The starting design is an antibody Fv that sits against the helices and C-terminal tail of its target, a carrier domain-containing protein from Streptomyces.

Target: MSGLHDEIAQRLSDTLGIDKSLITPDVTFVELKIDSLALVEFSVILDEEYGVPPLHLTPDSTIGEAVALVAAAMTGPAEAAS

Starting design: VH: QVQLQESGPGLVKPSETLSLTCTVSGFITEDDLHHWVRQAPGKGLEWLGVIVFGEFTFYNTPFTSRLTISVDTSKNQFSLKLSSVTAADTAVYYCARFNIDDPLHWGQGTLVTVSS VL: EIVLTQSPDFQSVTPKEKVTITCRASQSVSKYLHWYQQKPDQSPKLLIKHASTLLSGIPSRFSGSGSGTDFTLTINSLEAEDAATYYCQQNMGIPYTFGQGTKLEIK

Computed backbone of the complex, before any changes:
């Protein structure tokens, strides 16, 4: 799995208590028992960590699609490790 | 240091497929994102699309039927194919790459002319 | 699709003067507006992300402001090497879009 996938999976695991091994690219948010409210909370975390806008994610979105949308919206670091 | 170089034919006939390759001087990982952007002569920048992790593609709306972006990690290359070209597709084509740990890098650009 | 309209299209400027370039979005892009510099025969270079965050290595004479629909790039004391075309770009939504560009020349 990609490094970004691993980071996002770790954030989901830490935030929502989901077993990280269940967080694979093909799994949907609904299959992980993540509802629309939890997705809103997660969007705040994504903006804080990666500087990305609210993504168009639904419970039917896969983790792989979510990670790809985060990646596509990133602008890179402003400076190293600050 | 990562460096990117676009390559491909500078002249393409109308109705044919424009095909470009971007070669990365370092290595491509499955964490990398690869964008294509173009710029018609004397015009502004136009985002074409991105391939994420060698698998997920997102294309600008007018190109969804004509554009394919792909990655070959064994060759440290990613590619663009644009089918059914017209003179409107004449542009400088840029590749760009980044991942979470590296800032965005752009290639130098390559001019492709579609001659009618 | 979100249209970005820059103003002015072209400006001829004396060194040391203050330069202001505006970008207006057809709908809110919140803070997700970025500024690029492109010199002749070169690839674009990201100057400012998220409206106001200067990238490392960019001179402090560059600054950005705004949110929502109205954004400004400012060069407080123009240097000769700042002659370039400047683009705003949004990543609020796919497709990502650029403004039409603002070309700055030195008098």
């Amino acid at each position: 799995m990609s490094g970004l996938h691993d980071e996002i999976a770790q954030r989901l695991s830490d935030t929502l208590g989901i077993d990280k091994s269940l967080i694979t690219p093909d799994v949907t948010f609904v299959e992980l028992k993540i509802d629309s409210l939890a997705l809103v909370e997660f969007s705040v975390i994504l903006d804080e960590e990666y500087g990305v806008p609210p993504l168009h994610l639904t419970p039917d979105s896969t983790i792989g699609e979510a990670v790809a949308l985060v990646a596509a919206a990133m602008t890179g670091p402003a400076e190293a490790a600050s | 240091q990562v460096q990117l170089q676009e390559s491909g034919p500078g002249l393409v006939k109308p109705s044919e497929t424009l095909s470009l390759t971007c070669t990365v001087s370092g290595f491509i990982t499955e964490d990398d994102l690869h964008h294509w952007v173009r710029q018609a002569p004397g015009k502004g920048l136009e985002w074409l699309g991105v391939i994420v992790f060698g698998e997920f593609t997102f294309y600008n709306t007018p190109f969804t039927s004509r554009l394919t972006i792909s990655v070959d990690t064994s060759k440290n290359q990613f590619s663009l194919k644009l089918s059914s070209v017209t003179a409107a597709d004449t542009a400088v084509y840029y590749c760009a790459r980044f991942n979470i740990d590296d800032p965005l890098h752009w290639g130098q650009g390559t001019l492709v002319t579609v001659s009618s | 699709e979100i249209v970005l309209t820059q103003s002015p299209d072209f400006q001829s400027v004396t060194p040391k003067e203050k330069v202001t370039i505006t970008c207006r979005a057809s709908q809110s892009v919140s803070k997700y507006l970025h500024w690029y510099q492109q010199k002749p025969d070169q690839s674009p270079k990201l100057l400012i992300k998220h409206a106001s965050t200067l990238l490392s290595g960019i001179p402090s004479r560059f600054s950005g402001s705004g949110s929502g629909t109205d954004f400004t790039l400012t060069i407080n004391s123009l240097e000769a090497e700042d002659a370039a075309t400047y683009y705003c770009q949004q990543n609020m939504g796919i497709p990502y879009t650029f403004g039409q560009g603002t070309k700055l020349e030195i008098k």

All structures and effects of swaps described here come from computer prediction, not measurement. Binder residues carry H: (heavy chain) or L: (light chain), target residues have no prefix, and numbering is sequential along each chain.

The heavy chain lays hydrophobic side chains along the alanine-rich helix from Gly64 to Ala73, while CDR-H3 covers Met74 just beyond it. The light chain supplies most of the polar contacts, reaching Asp47 and the backbone at Gly51, Val52, Ala72, Ala73 and the tail. Each round is compared with the parent sequence, the best design so far.

## Round 1: CDR-H3 and CDR-L3

Q: What does H:Phe98Leu/L:Gly93Asp do?

A: The variant is predicted to bind far better. Leucine keeps the phenylalanine's contacts with Met74 and Gly76 and adds Thr75. Where glycine made no lasting contact, L:Asp93 hydrogen-bonds to His56, a natural partner for a carboxylate. Either swap could account for the gain, and both enter the parent sequence.

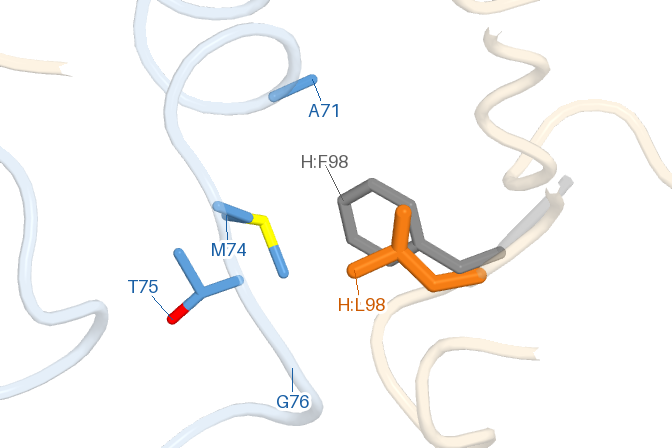
H:Phe98Leu, with the old side chain in gray, the new one in orange, and target residues Ala71, Met74, Thr75 and Gly76 in blue. Each close-up shows one of several predicted models, with close polar atoms joined by dashes; the text counts only contacts that most of the models share.

## Round 2: Two glutamates

Q: How does H:Glu30Asp/H:Glu55Gly fare?

A: It is predicted to bind better. In CDR-H1, glutamate only grazes Met1 and Ser2, whereas the shorter aspartate settles against Ser2. Position H:55 in CDR-H2 has no stable contact either way, and nearby H:Phe53 loses Leu4 and Ala71, so the contacts explain the gain poorly. Both swaps carry forward.

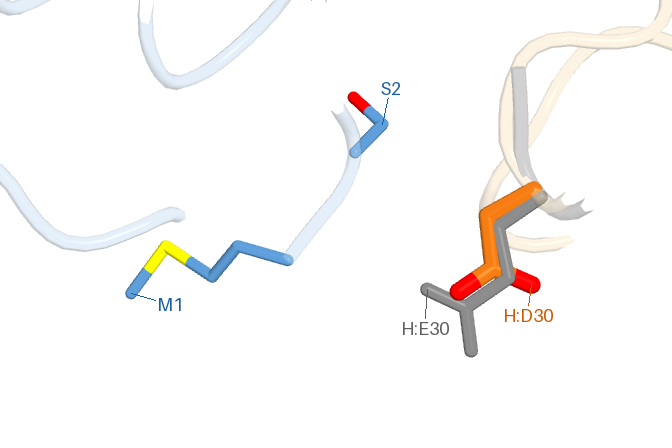
H:Glu30Asp beside target residues Met1 and Ser2.

## Round 3: A smaller side chain in CDR-H1

Q: What comes of H:Leu33Val?

A: This swap is predicted to be beneficial. Valine keeps Ala71 but gives up Met74. Elsewhere some packing is lost, while CDR-H3 picks up the tail: H:Asp101 forms a backbone hydrogen bond with Ala81, and H:Pro103 meets Glu79 and Ala80. The smaller residue may let the loops seat differently. It joins the parent sequence.

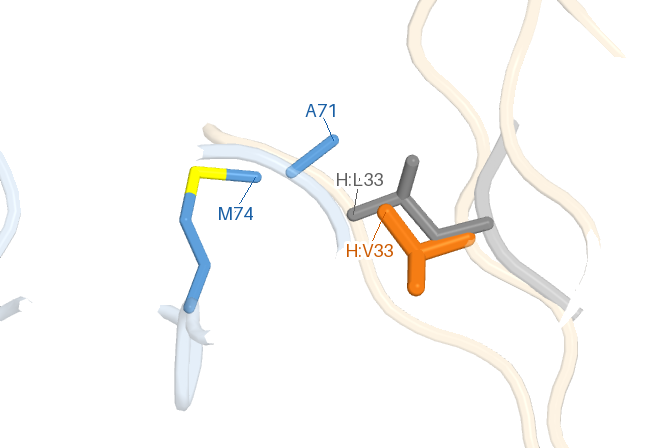
H:Leu33Val with target residues Ala71 and Met74.

## Round 4: A larger side chain in CDR-H2

Q: And the opposite exchange at another site, H:Val52Leu?

A: The design is predicted to bind worse. Valine touches Ala68, Ala71 and Ala72, and leucine loses Ala72. Alanines make a shallow helix face, which probably suits the compact valine better. H:Val52 stays.

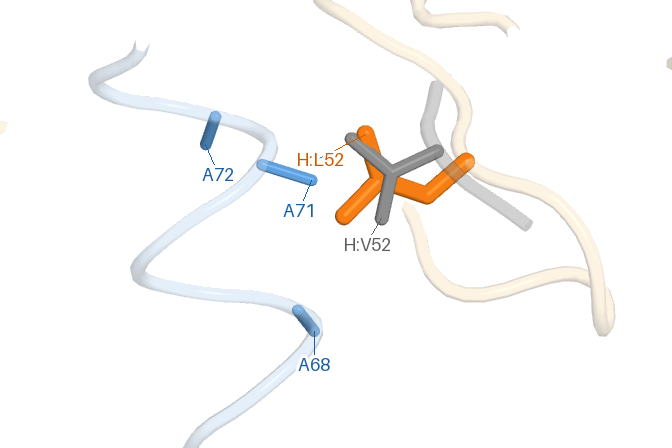
H:Val52Leu with target residues Ala68, Ala71 and Ala72.

## Round 5: A charge in CDR-L2

Q: What is the effect of L:Leu55Asp?

A: It is predicted to be neutral. Leucine only skims Ala78, and aspartate has no steady partner. CDR-H3 loses contacts with Glu79 through Ala81 but gains others, including a backbone bond from H:Ile100 to Ala78, which may compensate. The swap is not kept.

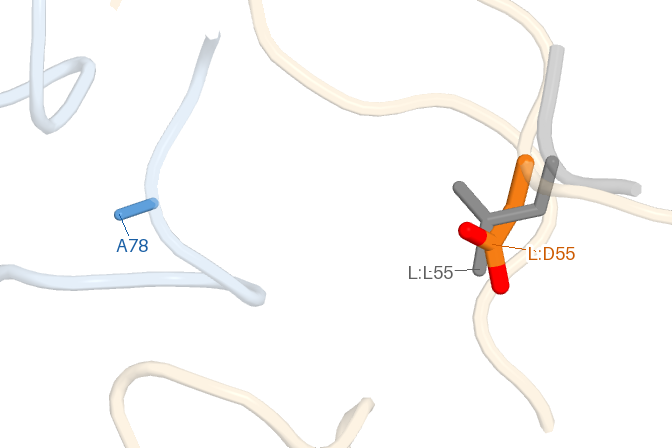
L:Leu55Asp near target residue Ala78.

## Round 6: CDR-H1 and CDR-H2

Q: How does H:Asp30Glu/H:Phe53Met compare?

A: It is predicted to bind about as well as the parent sequence, which stands. Glutamate loosens the contact with Ser2, while flexible methionine keeps the ring's partners, Ser2 and Val67, and adds Leu4 and Ala71. The effects might cancel, or both might be small.

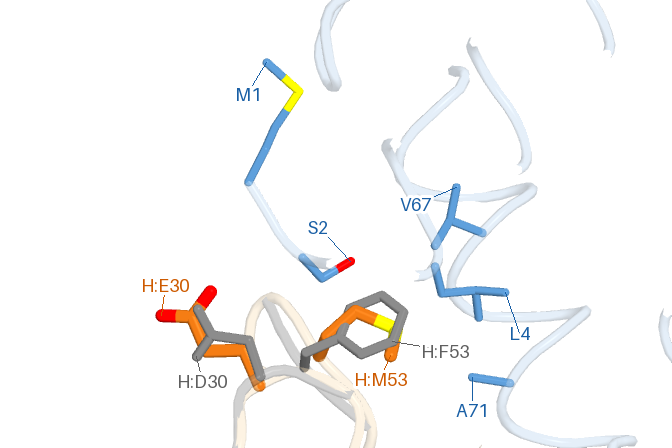
H:Asp30Glu/H:Phe53Met with target residues Met1, Ser2, Leu4, Val67 and Ala71.

## Round 7: CDR-H1 and CDR-H3

Q: What about H:Asp30Ser/H:Pro103Ile?

A: The pair is predicted to be neutral. Serine still rests on Ser2, and isoleucine covers Pro77, Glu79 and Ala80 as proline does. Neither the charge nor the proline ring seems essential, and neither swap is retained.

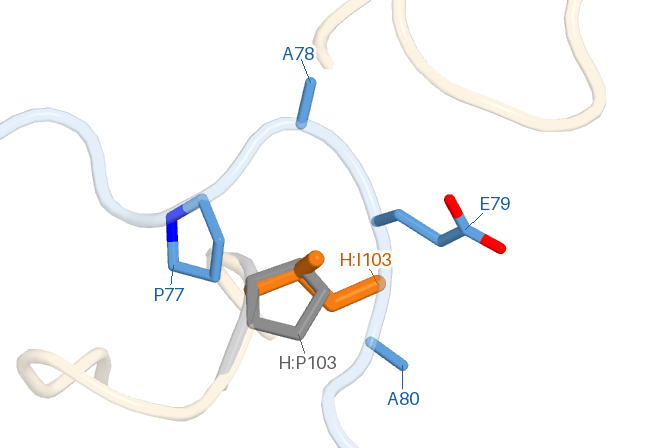
H:Pro103Ile along target residues Pro77 to Ala80.

## Round 8: A charge in CDR-L3

Q: What follows from L:Met92Glu?

A: Predicted binding is essentially unchanged. Both side chains merely brush Pro53 and Pro54, so the new charge can probably stay in water. The parent sequence keeps methionine.

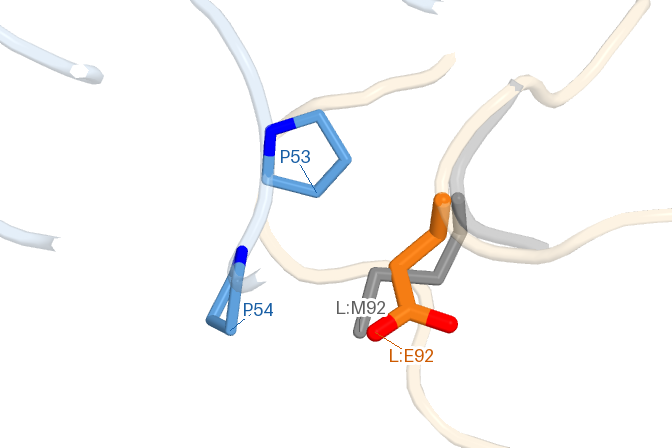
L:Met92Glu near target residues Pro53 and Pro54.

## Round 9: Removing a CDR-H3 charge

Q: How does the design respond to H:Asp101Thr?

A: The swap is predicted to be neutral and is set aside. Threonine lies loosely near Pro77, the backbone bond to Ala81 disappears, and H:Pro103 releases Glu79 and Ala80. Meanwhile H:Ile100 gains Leu4, and framework residue L:Lys49 shifts its hydrogen bond from Gly76 to Pro77. The tail appears to have several comparable arrangements.

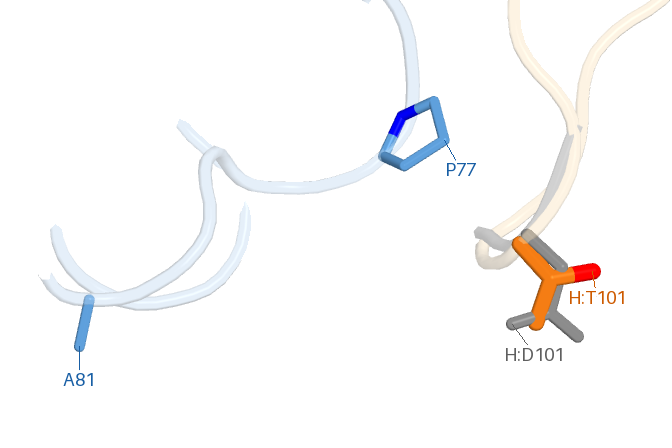
H:Asp101Thr with target residues Pro77 and Ala81.

## Round 10: One aromatic in, one out

Q: What happens with H:Pro103Trp/L:Tyr32Ile?

A: This variant is predicted to bind far worse. In CDR-L1, tyrosine hydrogen-bonds to Asp47 and the Val52 backbone while lying against Val52 and Pro53. Isoleucine has no polar group and keeps only Pro53. In CDR-H3, tryptophan holds Pro77 but loses Glu79 and Ala80. Those tail contacts also vanish in neutral rounds, which points to the tyrosine, although the bulk of tryptophan may contribute. Both swaps are dropped.

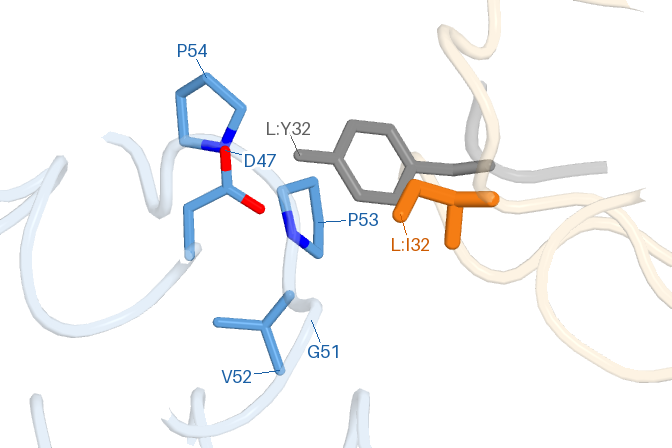
L:Tyr32Ile with target residues Asp47, Val52 and Pro53.

## Round 11: An amide in CDR-L2

Q: Where does L:His50Asn leave the design?

A: It is predicted to bind about equally well. Asparagine preserves the hydrogen bond to the Gly51 backbone without the ring's packing, suggesting that a smaller donor suffices. Histidine remains in the parent sequence.

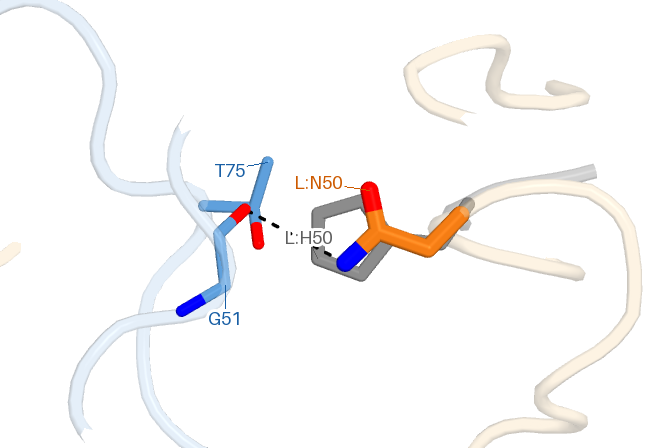
L:His50Asn with target residues Gly51 and Thr75.

## Round 12: Polar swaps in CDR-H1 and CDR-L1

Q: What does H:Val33Thr/L:Tyr32Asn bring?

A: The pair is predicted to be deleterious and is not kept. Threonine trades valine's packing on Ala71 for a hydrogen bond to its backbone. Asparagine touches Pro53 but, though polar, seems too short to make tyrosine's bonds to Asp47 and Val52. The tyrosine is again implicated, but not isolated.

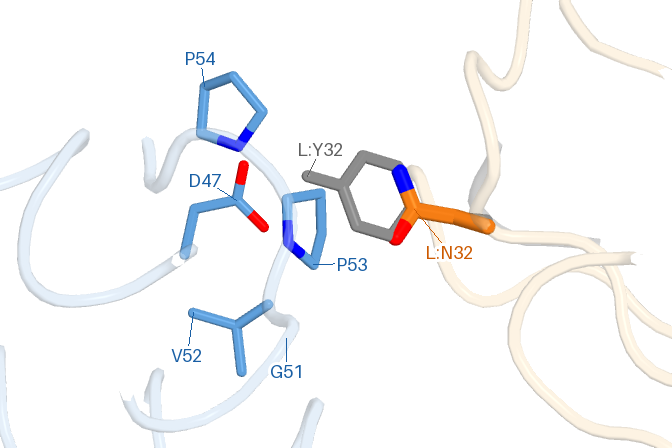
L:Tyr32Asn with target residues Asp47, Val52 and Pro53.

## Round 13: One more carbon in CDR-H1

Q: How does H:Val33Ile turn out?

A: It is predicted to be neutral, so valine stays. Isoleucine keeps Ala71 and adds Met74, while CDR-H3 lets go of the tail's end. This resembles the less favorable leucine, so contacts alone do not explain the order. The beta-branched shape shared by valine and isoleucine may matter.

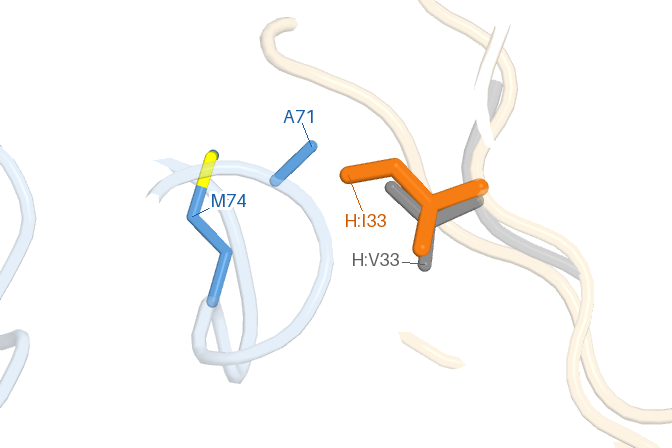
H:Val33Ile with target residues Ala71 and Met74.

## Round 14: Polar swaps in CDR-H3 and CDR-L2

Q: What results from H:Leu98Asn/L:His50Asp?

A: The design is predicted to bind worse. Asparagine keeps Thr75 but replaces hydrophobic contact with Met74 by a bond to its backbone. Aspartate loses the hydrogen bond to Gly51, plausibly because a carboxylate cannot act as a donor. Either change could be responsible, and neither carries forward.

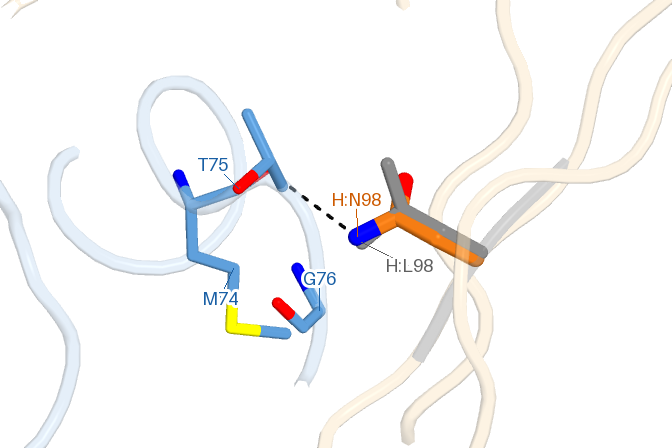
H:Leu98Asn with target residues Met74, Thr75 and Gly76.

## Round 15: CDR-H2 and CDR-H3

Q: What is the outcome of H:Phe56Tyr/H:Asp102Glu?

A: These swaps are predicted to be neutral. Tyrosine covers Gly64, Glu65 and Ala68 just as phenylalanine does, and either acid at H:102 hardly reaches the tail. Contacts with Glu79 through Ala81 slip away as H:Ile100 gains Leu4. The parent sequence is unchanged.

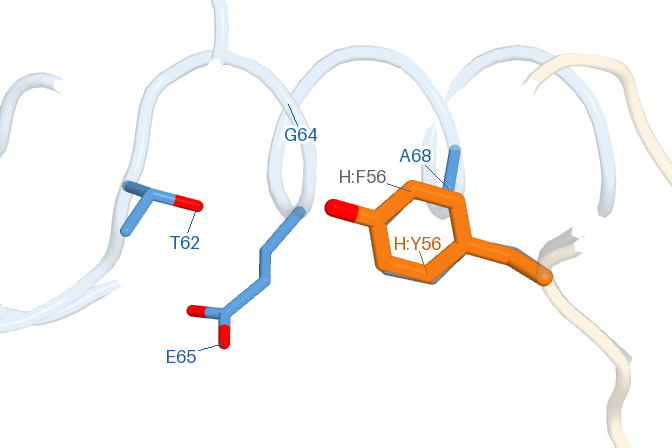
H:Phe56Tyr with target residues Gly64, Glu65 and Ala68.

## What the predictions favor

The best design overall is that of round 3, predicted to bind far better than the start. It carries H:Glu30Asp/H:Leu33Val/H:Glu55Gly/H:Phe98Leu/L:Gly93Asp.

Final design: VH: QVQLQESGPGLVKPSETLSLTCTVSGFITDDDVHHWVRQAPGKGLEWLGVIVFGGFTFYNTPFTSRLTISVDTSKNQFSLKLSSVTAADTAVYYCARLNIDDPLHWGQGTLVTVSS VL: EIVLTQSPDFQSVTPKEKVTITCRASQSVSKYLHWYQQKPDQSPKLLIKHASTLLSGIPSRFSGSGSGTDFTLTINSLEAEDAATYYCQQNMDIPYTFGQGTKLEIK

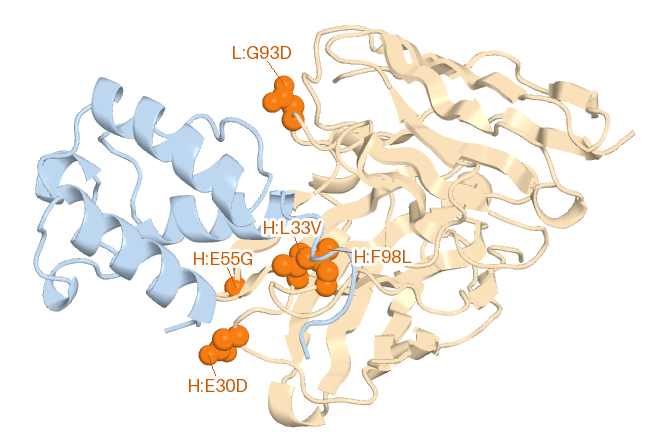
The whole final complex, with the target in pale blue, the binder in pale orange, and side chains that differ from the start as orange spheres.

Against the alanine-rich helix, the predictions favor compact, branched hydrophobic residues: valine at H:52 and valine or isoleucine at H:33. Aromatic rings at H:56 and H:58 line the same helix, and H:Leu98 and H:Ile100 cover Met74.

On the light chain, they favor well-placed hydrogen bonds: tyrosine at L:32 for Asp47 and Val52, a donor at L:50 for Gly51, and possibly aspartate at L:93 for His56. The salt bridge from L:Lys31 to Asp47 and the bonds from L:Asn91 and L:Tyr96 to the helix end are also part of the modelled interface, though no swap tests them.

Peripheral positions such as L:55 and L:92 tolerate a charge, and contacts with the tail's tip appear interchangeable. The predictions argue against leucine at H:52 and, on the evidence of paired swaps only, against replacing L:Tyr32 or combining asparagine at H:98 with aspartate at L:50.